# Minibinder variants against NrdR

The target is NrdR, a bacterial transcriptional repressor of ribonucleotide reductase genes. Its site is largely helical, with hydrophobic side chains among charged ones and with loops and strands alongside.

Target sequence: MRCPFCGSEDTQVKDSRPAEDNTSIRRRRICPDCGGRFTTYERVQLRELMVIKKSGRKLPFDREKLVRSFEIALRKRPVDRDRIERAVSGIARRLESSGETEIPSEEIGLQVLEALKSLDDVAFVRYASVYRDFSHAEDFENVIAEINAKIARDTDAGA

Starting minibinder, 84 residues: SAFYRRLIALMLDMMDTHIDVLTKYGKGESTQRLAATFQRDLPAHQRRAREVRNGGAAEQKRLIEAIFASLRLALQAMRRLDFQ

Predicted starting complex, target first:
Amino acid sequence: MRCPFCGSEDTQVKDSRPAEDNTSIRRRRICPDCGGRFTTYERVQLRELMVIKKSGRKLPFDREKLVRSFEIALRKRPVDRDRIERAVSGIARRLESSGETEIPSEEIGLQVLEALKSLDDVAFVRYASVYRDFSHAEDFENVIAEINAKIARDTDAGA
Amino acid sequence: SAFYRRLIALMLDMMDTHIDVLTKYGKGESTQRLAATFQRDLPAHQRRAREVRNGGAAEQKRLIEAIFASLRLALQAMRRLDFQ
């Protein structure tokens, strides 16, 4: 870290502690060249991702919206919070590693559907009804058939 | 049929869940009126589901269509909440 007072690159860390509820590392630093002391904070910085809505509107990716989508779909379902957090983090990681700066909202919705399919069948149907814009009662029959086909594949694979 | 009974139960669960979500996260008078309408209508659908539990598939399918008519408005309102 370059000294902000004299420009020396030979600064030293004297102390490191968790800060901001374990979301950053506070480091106290000293410059041996000028004796200057300063503090730095290290935080995770995710790439800025833009979500392209169906309307064409672009909004920043918002992890809290993703968490909320899972919480709503899983309302009153027996799925613990750490499974939800792992699913959300998995989606965020895949989006960040894709190399794209702009992600269609449809792709995020598809990844949420896939995660819910393995978490809870009821939550999967709840989310699918909104994501796929169900317009006929038969759409519910079809999604149950999709769930039943997955159960059959998983049973055959395990046999 | 057991399939139609399962479908009816699922759609009633969704209606109940959407009432909770629209009440908690919905903004504006029209969204709150929709939640109140579903809160009034849900018990009627639940009673009808009990009445047709051992009925023929045609009666059960007619109930599915009636519940879906209620749900269609909720699905539109849920999309406007922009949870994604």

All structures and binding outcomes here are computational predictions, and none has been measured. Each candidate is made from, and compared with, the best design so far, called the template. Mutations are always in the binder.

## Val21Arg

Val21Arg is evaluated and predicted to bind more weakly than the template. Both side chains touch target Ile72 from helix 1, but arginine brings bulk and charge to a hydrophobic partner, a likely mismatch. Binder Phe83 also trades target Arg68 and Ile72 for Tyr127 and Val130.

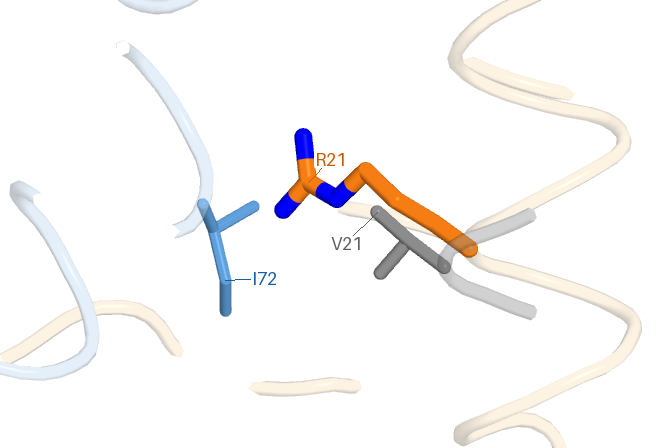
Val21Arg beside target Ile72, with the old side chain gray, the new one orange and the target residue blue. Here and below, any dashes link polar atoms that lie close in one sampled model; a bond that most other predictions lack is treated as absent in the text.

## Phe3Leu/Glu65Arg

With Phe3Leu/Glu65Arg, predicted affinity stays about where it was. In helix 1, the smaller leucine keeps target Ile144 but loses Glu141. In helix 3, Glu65 only grazes target Ala137, and arginine finds no lasting partner. Neither mutation is kept.

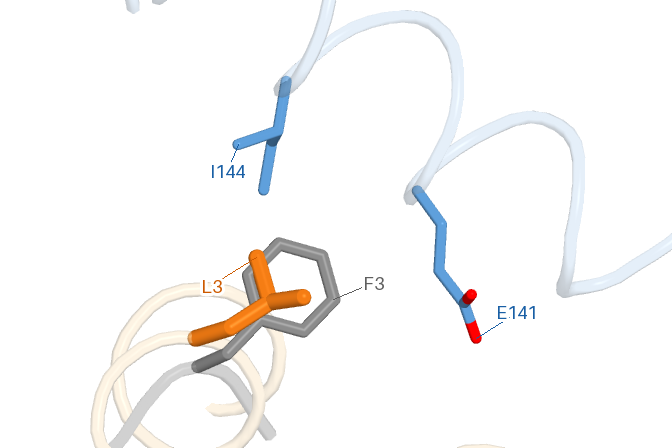
Phe3Leu with target Glu141 and Ile144.

## Phe83Leu

Variant Phe83Leu is predicted to be affinity-preserving. In the binder's terminal loop, leucine retains the packing on target Arg68 and Ile72 and the backbone hydrogen bond to Ser69, so the ring appears dispensable. The template is unchanged.

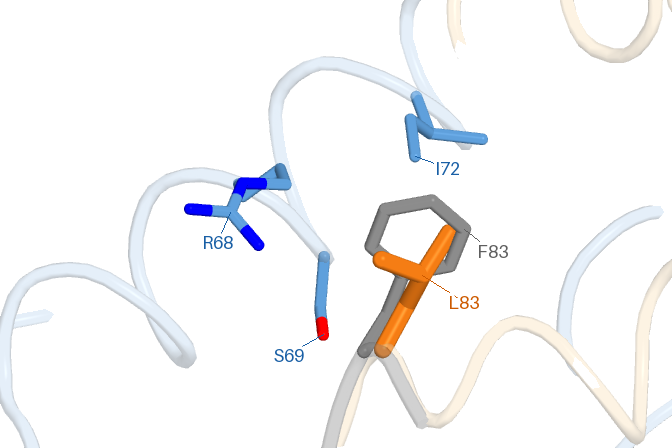
Phe83Leu with target Arg68, Ser69 and Ile72.

## Tyr25Phe

Tyr25Phe is computed to bind about as strongly as the template. Without its hydroxyl, this helix 1 ring goes from resting on target Ile72 to skimming it, apparently at little cost. Tyrosine stays.

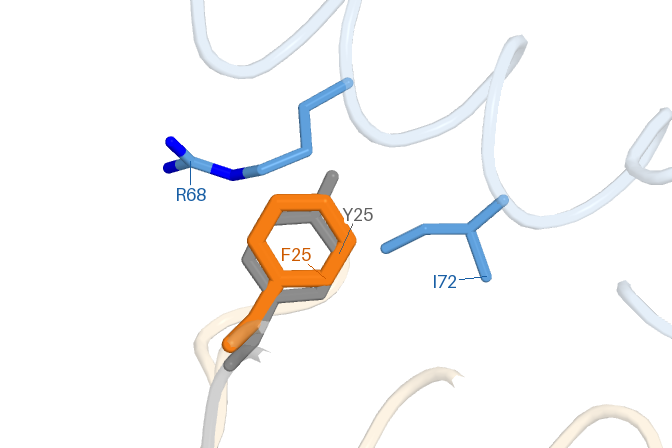
Tyr25Phe with target Arg68 and Ile72.

## Asp16Glu

With Asp16Glu, modelled affinity holds roughly level. Aspartate in helix 1 scarcely reaches target Lys76, while the longer glutamate forms a salt bridge with it. The cost of desolvating and ordering flexible side chains may cancel the gain. Aspartate stays.

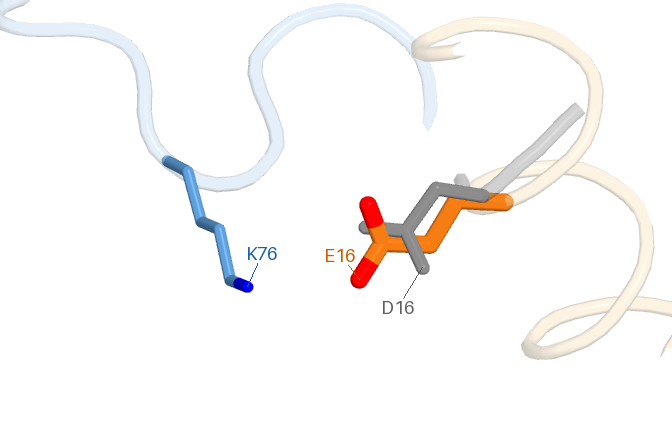
Asp16Glu with target Lys76.

## Leu71Pro

Variant Leu71Pro is predicted to be affinity-lowering and is dropped. Leucine lightly brushes target Phe140, and proline makes no stable contact. The likelier cost is distortion of binder helix 3, since proline cannot donate a backbone hydrogen bond.

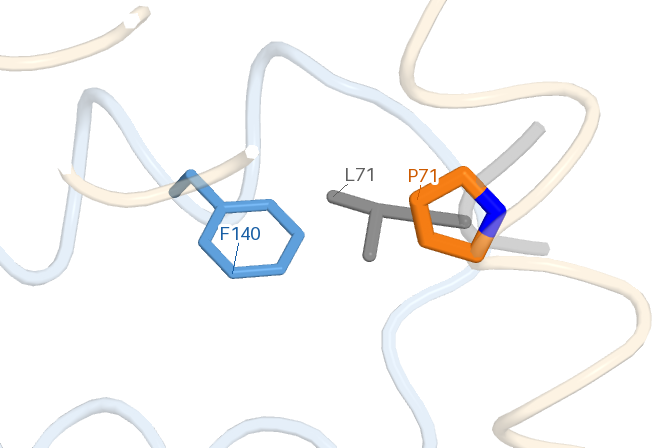
Leu71Pro with target Phe140.

## Met14Val

Met14Val is evaluated and predicted to bind more strongly than the template. Both residues lie against target Arg126 and Phe140 from helix 1, and binder Leu10 loses target Val122, so the contacts do not explain the gain. A shorter side chain may give up less freedom on binding. This candidate becomes the template.

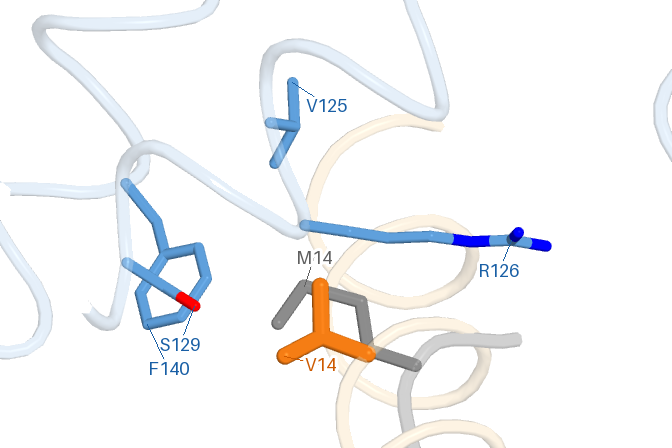
Met14Val with target Val125, Arg126, Ser129 and Phe140.

## Phe68Leu/Arg79Gln

With Phe68Leu/Arg79Gln, expected affinity is little changed. In helix 3, Leu68 keeps target Ser135 and His136 but loses Ala137 and Phe140, while Gln79 replaces the salt bridge to target Asp133 with a hydrogen bond. Added contacts between binder Arg72 and target Ser135 may compensate. The pair is not carried forward.

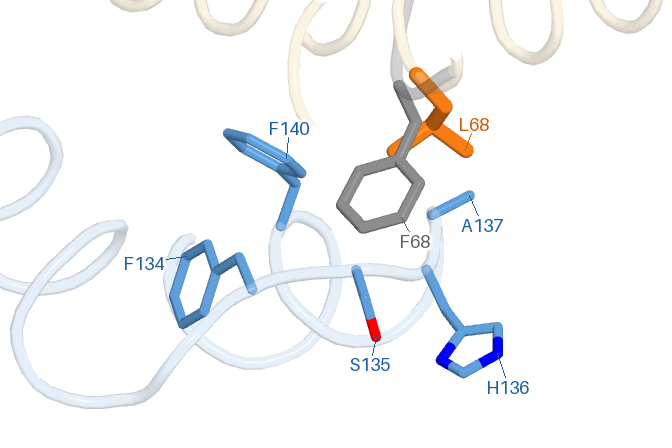
Phe68Leu with target Phe134, Ser135, His136, Ala137 and Phe140.

## Met11Leu

Variant Met11Leu is computed to be affinity-lowering. Either side chain meets target Phe140 from helix 1, leaving the result unexplained by contacts. Unbranched methionine may mould to the ring better, and it remains in the template.

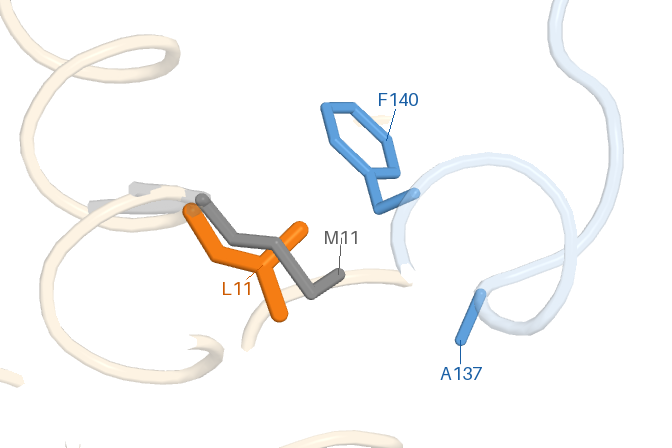
Met11Leu with target Ala137 and Phe140.

## Leu75Ile

Leu75Ile is modelled as binding more strongly than the template. In helix 3, leucine touches target Ser129, Val130 and Phe134, and isoleucine only Ser129. However, binder His18 gains target Val130, binder Phe68 gains target Phe134, and binder Arg72 forms a salt bridge with target Asp133. The changed branching may let these neighbours settle closer. Ile75 joins Val14 in the template.

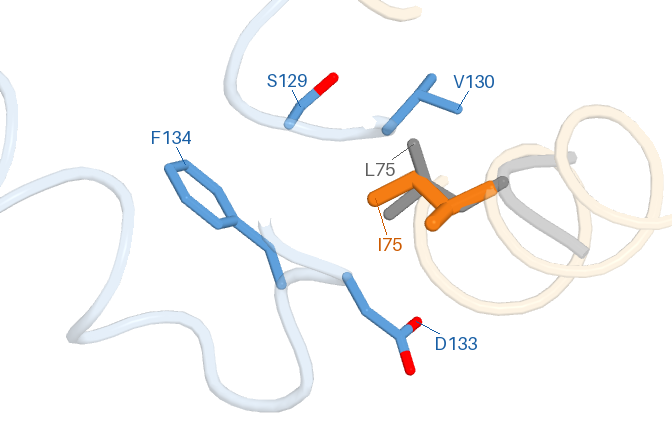
Leu75Ile with target Ser129, Val130, Asp133 and Phe134.

## Thr17Trp/Asp20Glu

With Thr17Trp/Asp20Glu, both in helix 1, predicted affinity hardly moves. Tryptophan still leans on target Arg126 but loses threonine's hydrogen bond to it, adding packing on target Ile72 and Ala73 and a hydrogen bond to the Ile72 backbone. Glu20 preserves the salt bridge to target Arg75. Binder His18 loses target Ser129 and Val130, perhaps offsetting the gains. Neither mutation is kept.

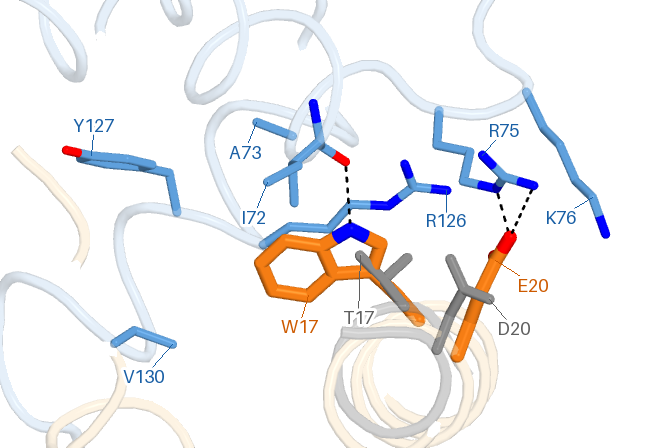
Thr17Trp/Asp20Glu with target residues including Ile72, Ala73, Arg75 and Arg126.

## Gly28Ala

Variant Gly28Ala is modelled as affinity-preserving. This binder loop position has no persistent target contact with either residue, which fits the neutral result. Glycine stays.

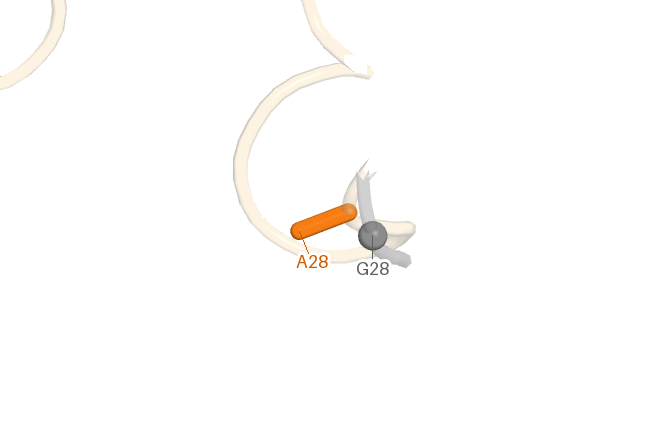
Gly28Ala, with no target residue near enough to draw.

## Val21Ala/Phe38Leu

Val21Ala/Phe38Leu is evaluated and expected to bind more strongly than the template. Val21 by now only grazes target Ile72, whereas alanine sits against it, as does binder Thr17. The binder's tail gains contacts with target Lys53 and Phe61. Position 38, in helix 2, has no regular target partner before or after. Alanine may allow a closer approach, but the two effects are not separated. Both mutations enter the template.

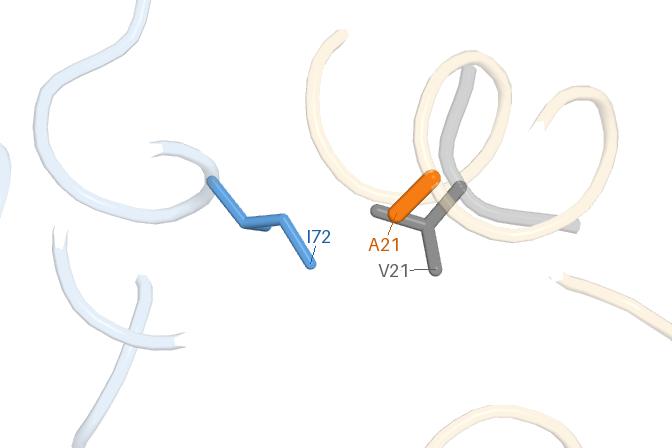
Val21Ala with target Ile72.

## Phe83Ile

With Phe83Ile, computed affinity remains about the same. Isoleucine keeps target Arg68, loses Ile72, and moves its backbone hydrogen bond from target Lys53 to Ser69. Binder Gln84 also sheds packing contacts, suggesting that the tail tolerates different arrangements. Phenylalanine stays.

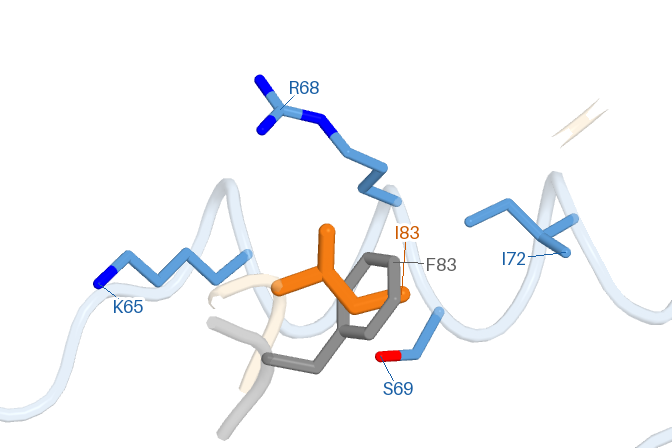
Phe83Ile with target Lys65, Arg68, Ser69 and Ile72.

## Phe3Tyr/Ala21Ile

Variant Phe3Tyr/Ala21Ile is predicted to be affinity-lowering and is set aside. Tyr3 adds a hydrogen bond to its packing on target Glu141, and Ile21 reaches target Arg126 as well as Ile72. Binder Asp13 and Asp16 lose their salt bridges, and binder Val14 loses target Phe140. Bulk at position 21 may displace helix 1, although tyrosine could also contribute.

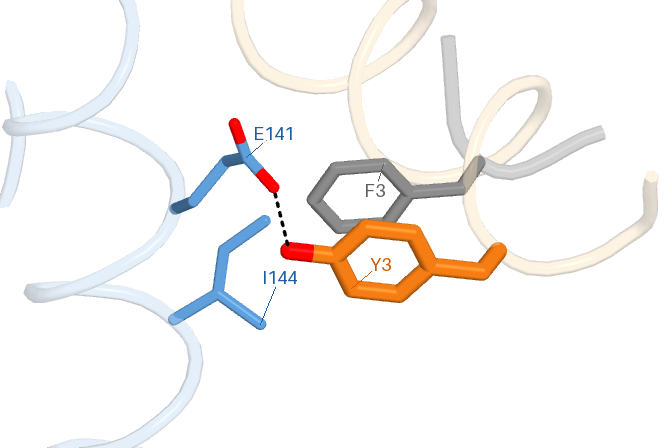
Phe3Tyr with target Glu141 and Ile144.

## Asp13Glu/Tyr25Ala

Asp13Glu/Tyr25Ala is computed to bind far more weakly than the template. In helix 1, lengthening residue 13 moves its salt bridge from target Arg126 to Arg77, while Ala25 gives up the ring's contacts with target Arg68 and Ile72. Binder Val14, His18 and Ala21 also lose packing. Either mutation could be unseating the helix, and neither is kept.

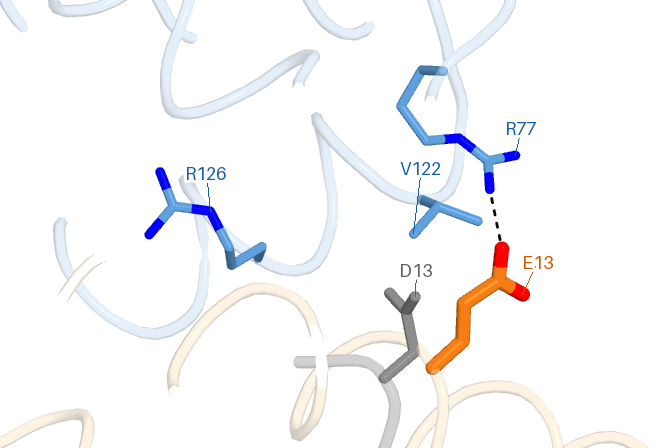
Asp13Glu with target Arg77, Val122 and Arg126.

## Leu7Lys/His18Thr

With Leu7Lys/His18Thr, predicted affinity falls. In helix 1, Lys7 forms a salt bridge with target Glu141 but gives up leucine's contact with Phe140. Thr18 loses histidine's hydrogen bond to target Ser129 and packing on Val130. The binder shifts position, and its Asp13 and Asp16 salt bridges break. These losses appear to outweigh the new ion pair, though neither mutation is isolated. The template stands.

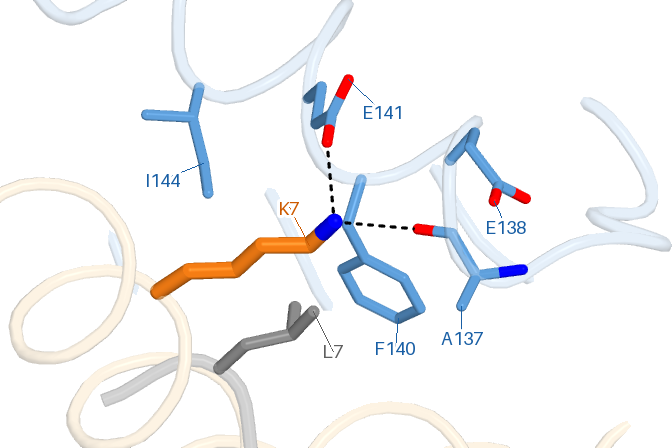
Leu7Lys with target Ala137, Glu138, Phe140, Glu141 and Ile144.

## Ile64Ser

Variant Ile64Ser is expected to be affinity-preserving. Both residues merely brush target Ala137 from helix 3, so little packing seems at stake. Binder Arg6 gains a hydrogen bond to target Asn148. The mutation is not kept.

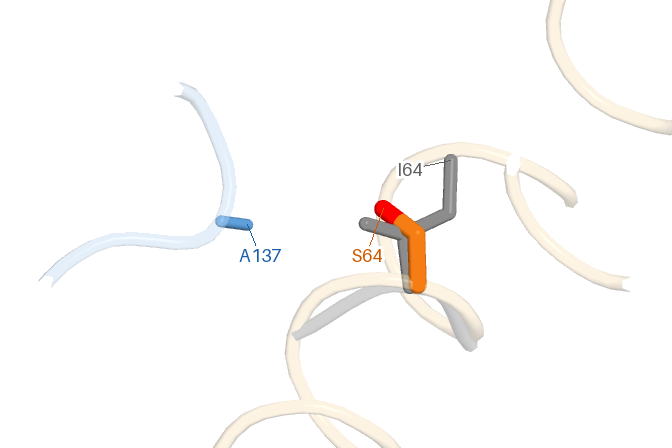
Ile64Ser with target Ala137.

## Final design

The best design overall carries Met14Val/Val21Ala/Phe38Leu/Leu75Ile. It is predicted to bind far more strongly than the start, with a confidently modelled interface.

Final sequence: SAFYRRLIALMLDVMDTHIDALTKYGKGESTQRLAATLQRDLPAHQRRAREVRNGGAAEQKRLIEAIFASLRLAIQAMRRLDFQ

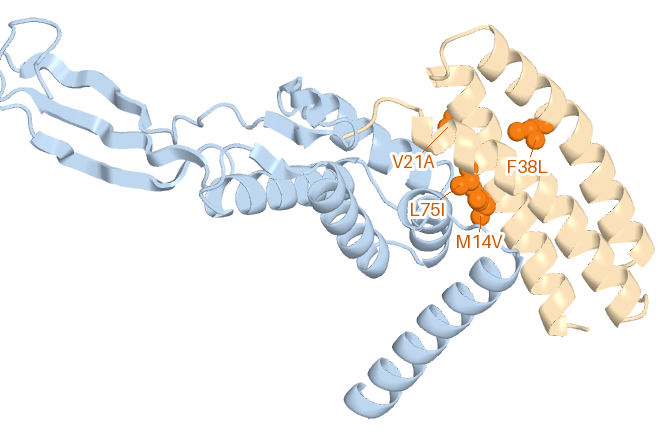
The final complex, with the target pale blue, the binder pale orange and side chains that differ from the start as orange spheres.

## What NrdR wants from a binder

The predictions favor hydrophobic packing from two helices, bordered by salt bridges. Binder Leu7, Met11, Val14, Phe68 and Leu71 gather around target Phe140. Shape matters, with single mutations favoring methionine over leucine at 11, valine over methionine at 14, and isoleucine over leucine at 75, beside target Ser129. Near target Ile72, the favored arrangement is a small residue at 21 and a ring at 25, though that evidence rests partly on paired mutations.

In the favored design, binder Asp13 pairs with target Arg126, Asp16 and Asp20 with target Arg75, and Asp82 with target Lys53 and Lys65. Binder Arg72 and Arg79 face target Asp133, and binder His18 hydrogen-bonds to target Ser129. Binder positions 28, 64 and 83 tolerate the substitutions tried.

The predictions argue against proline at 71 in helix 3 and bulk or positive charge at 21. They also disfavor lengthening Asp13 while removing the ring at 25, and charging position 7 while replacing His18. They tend to favor side chains that let both helices sit snugly, whereas an added salt bridge or hydrogen bond need not raise predicted affinity.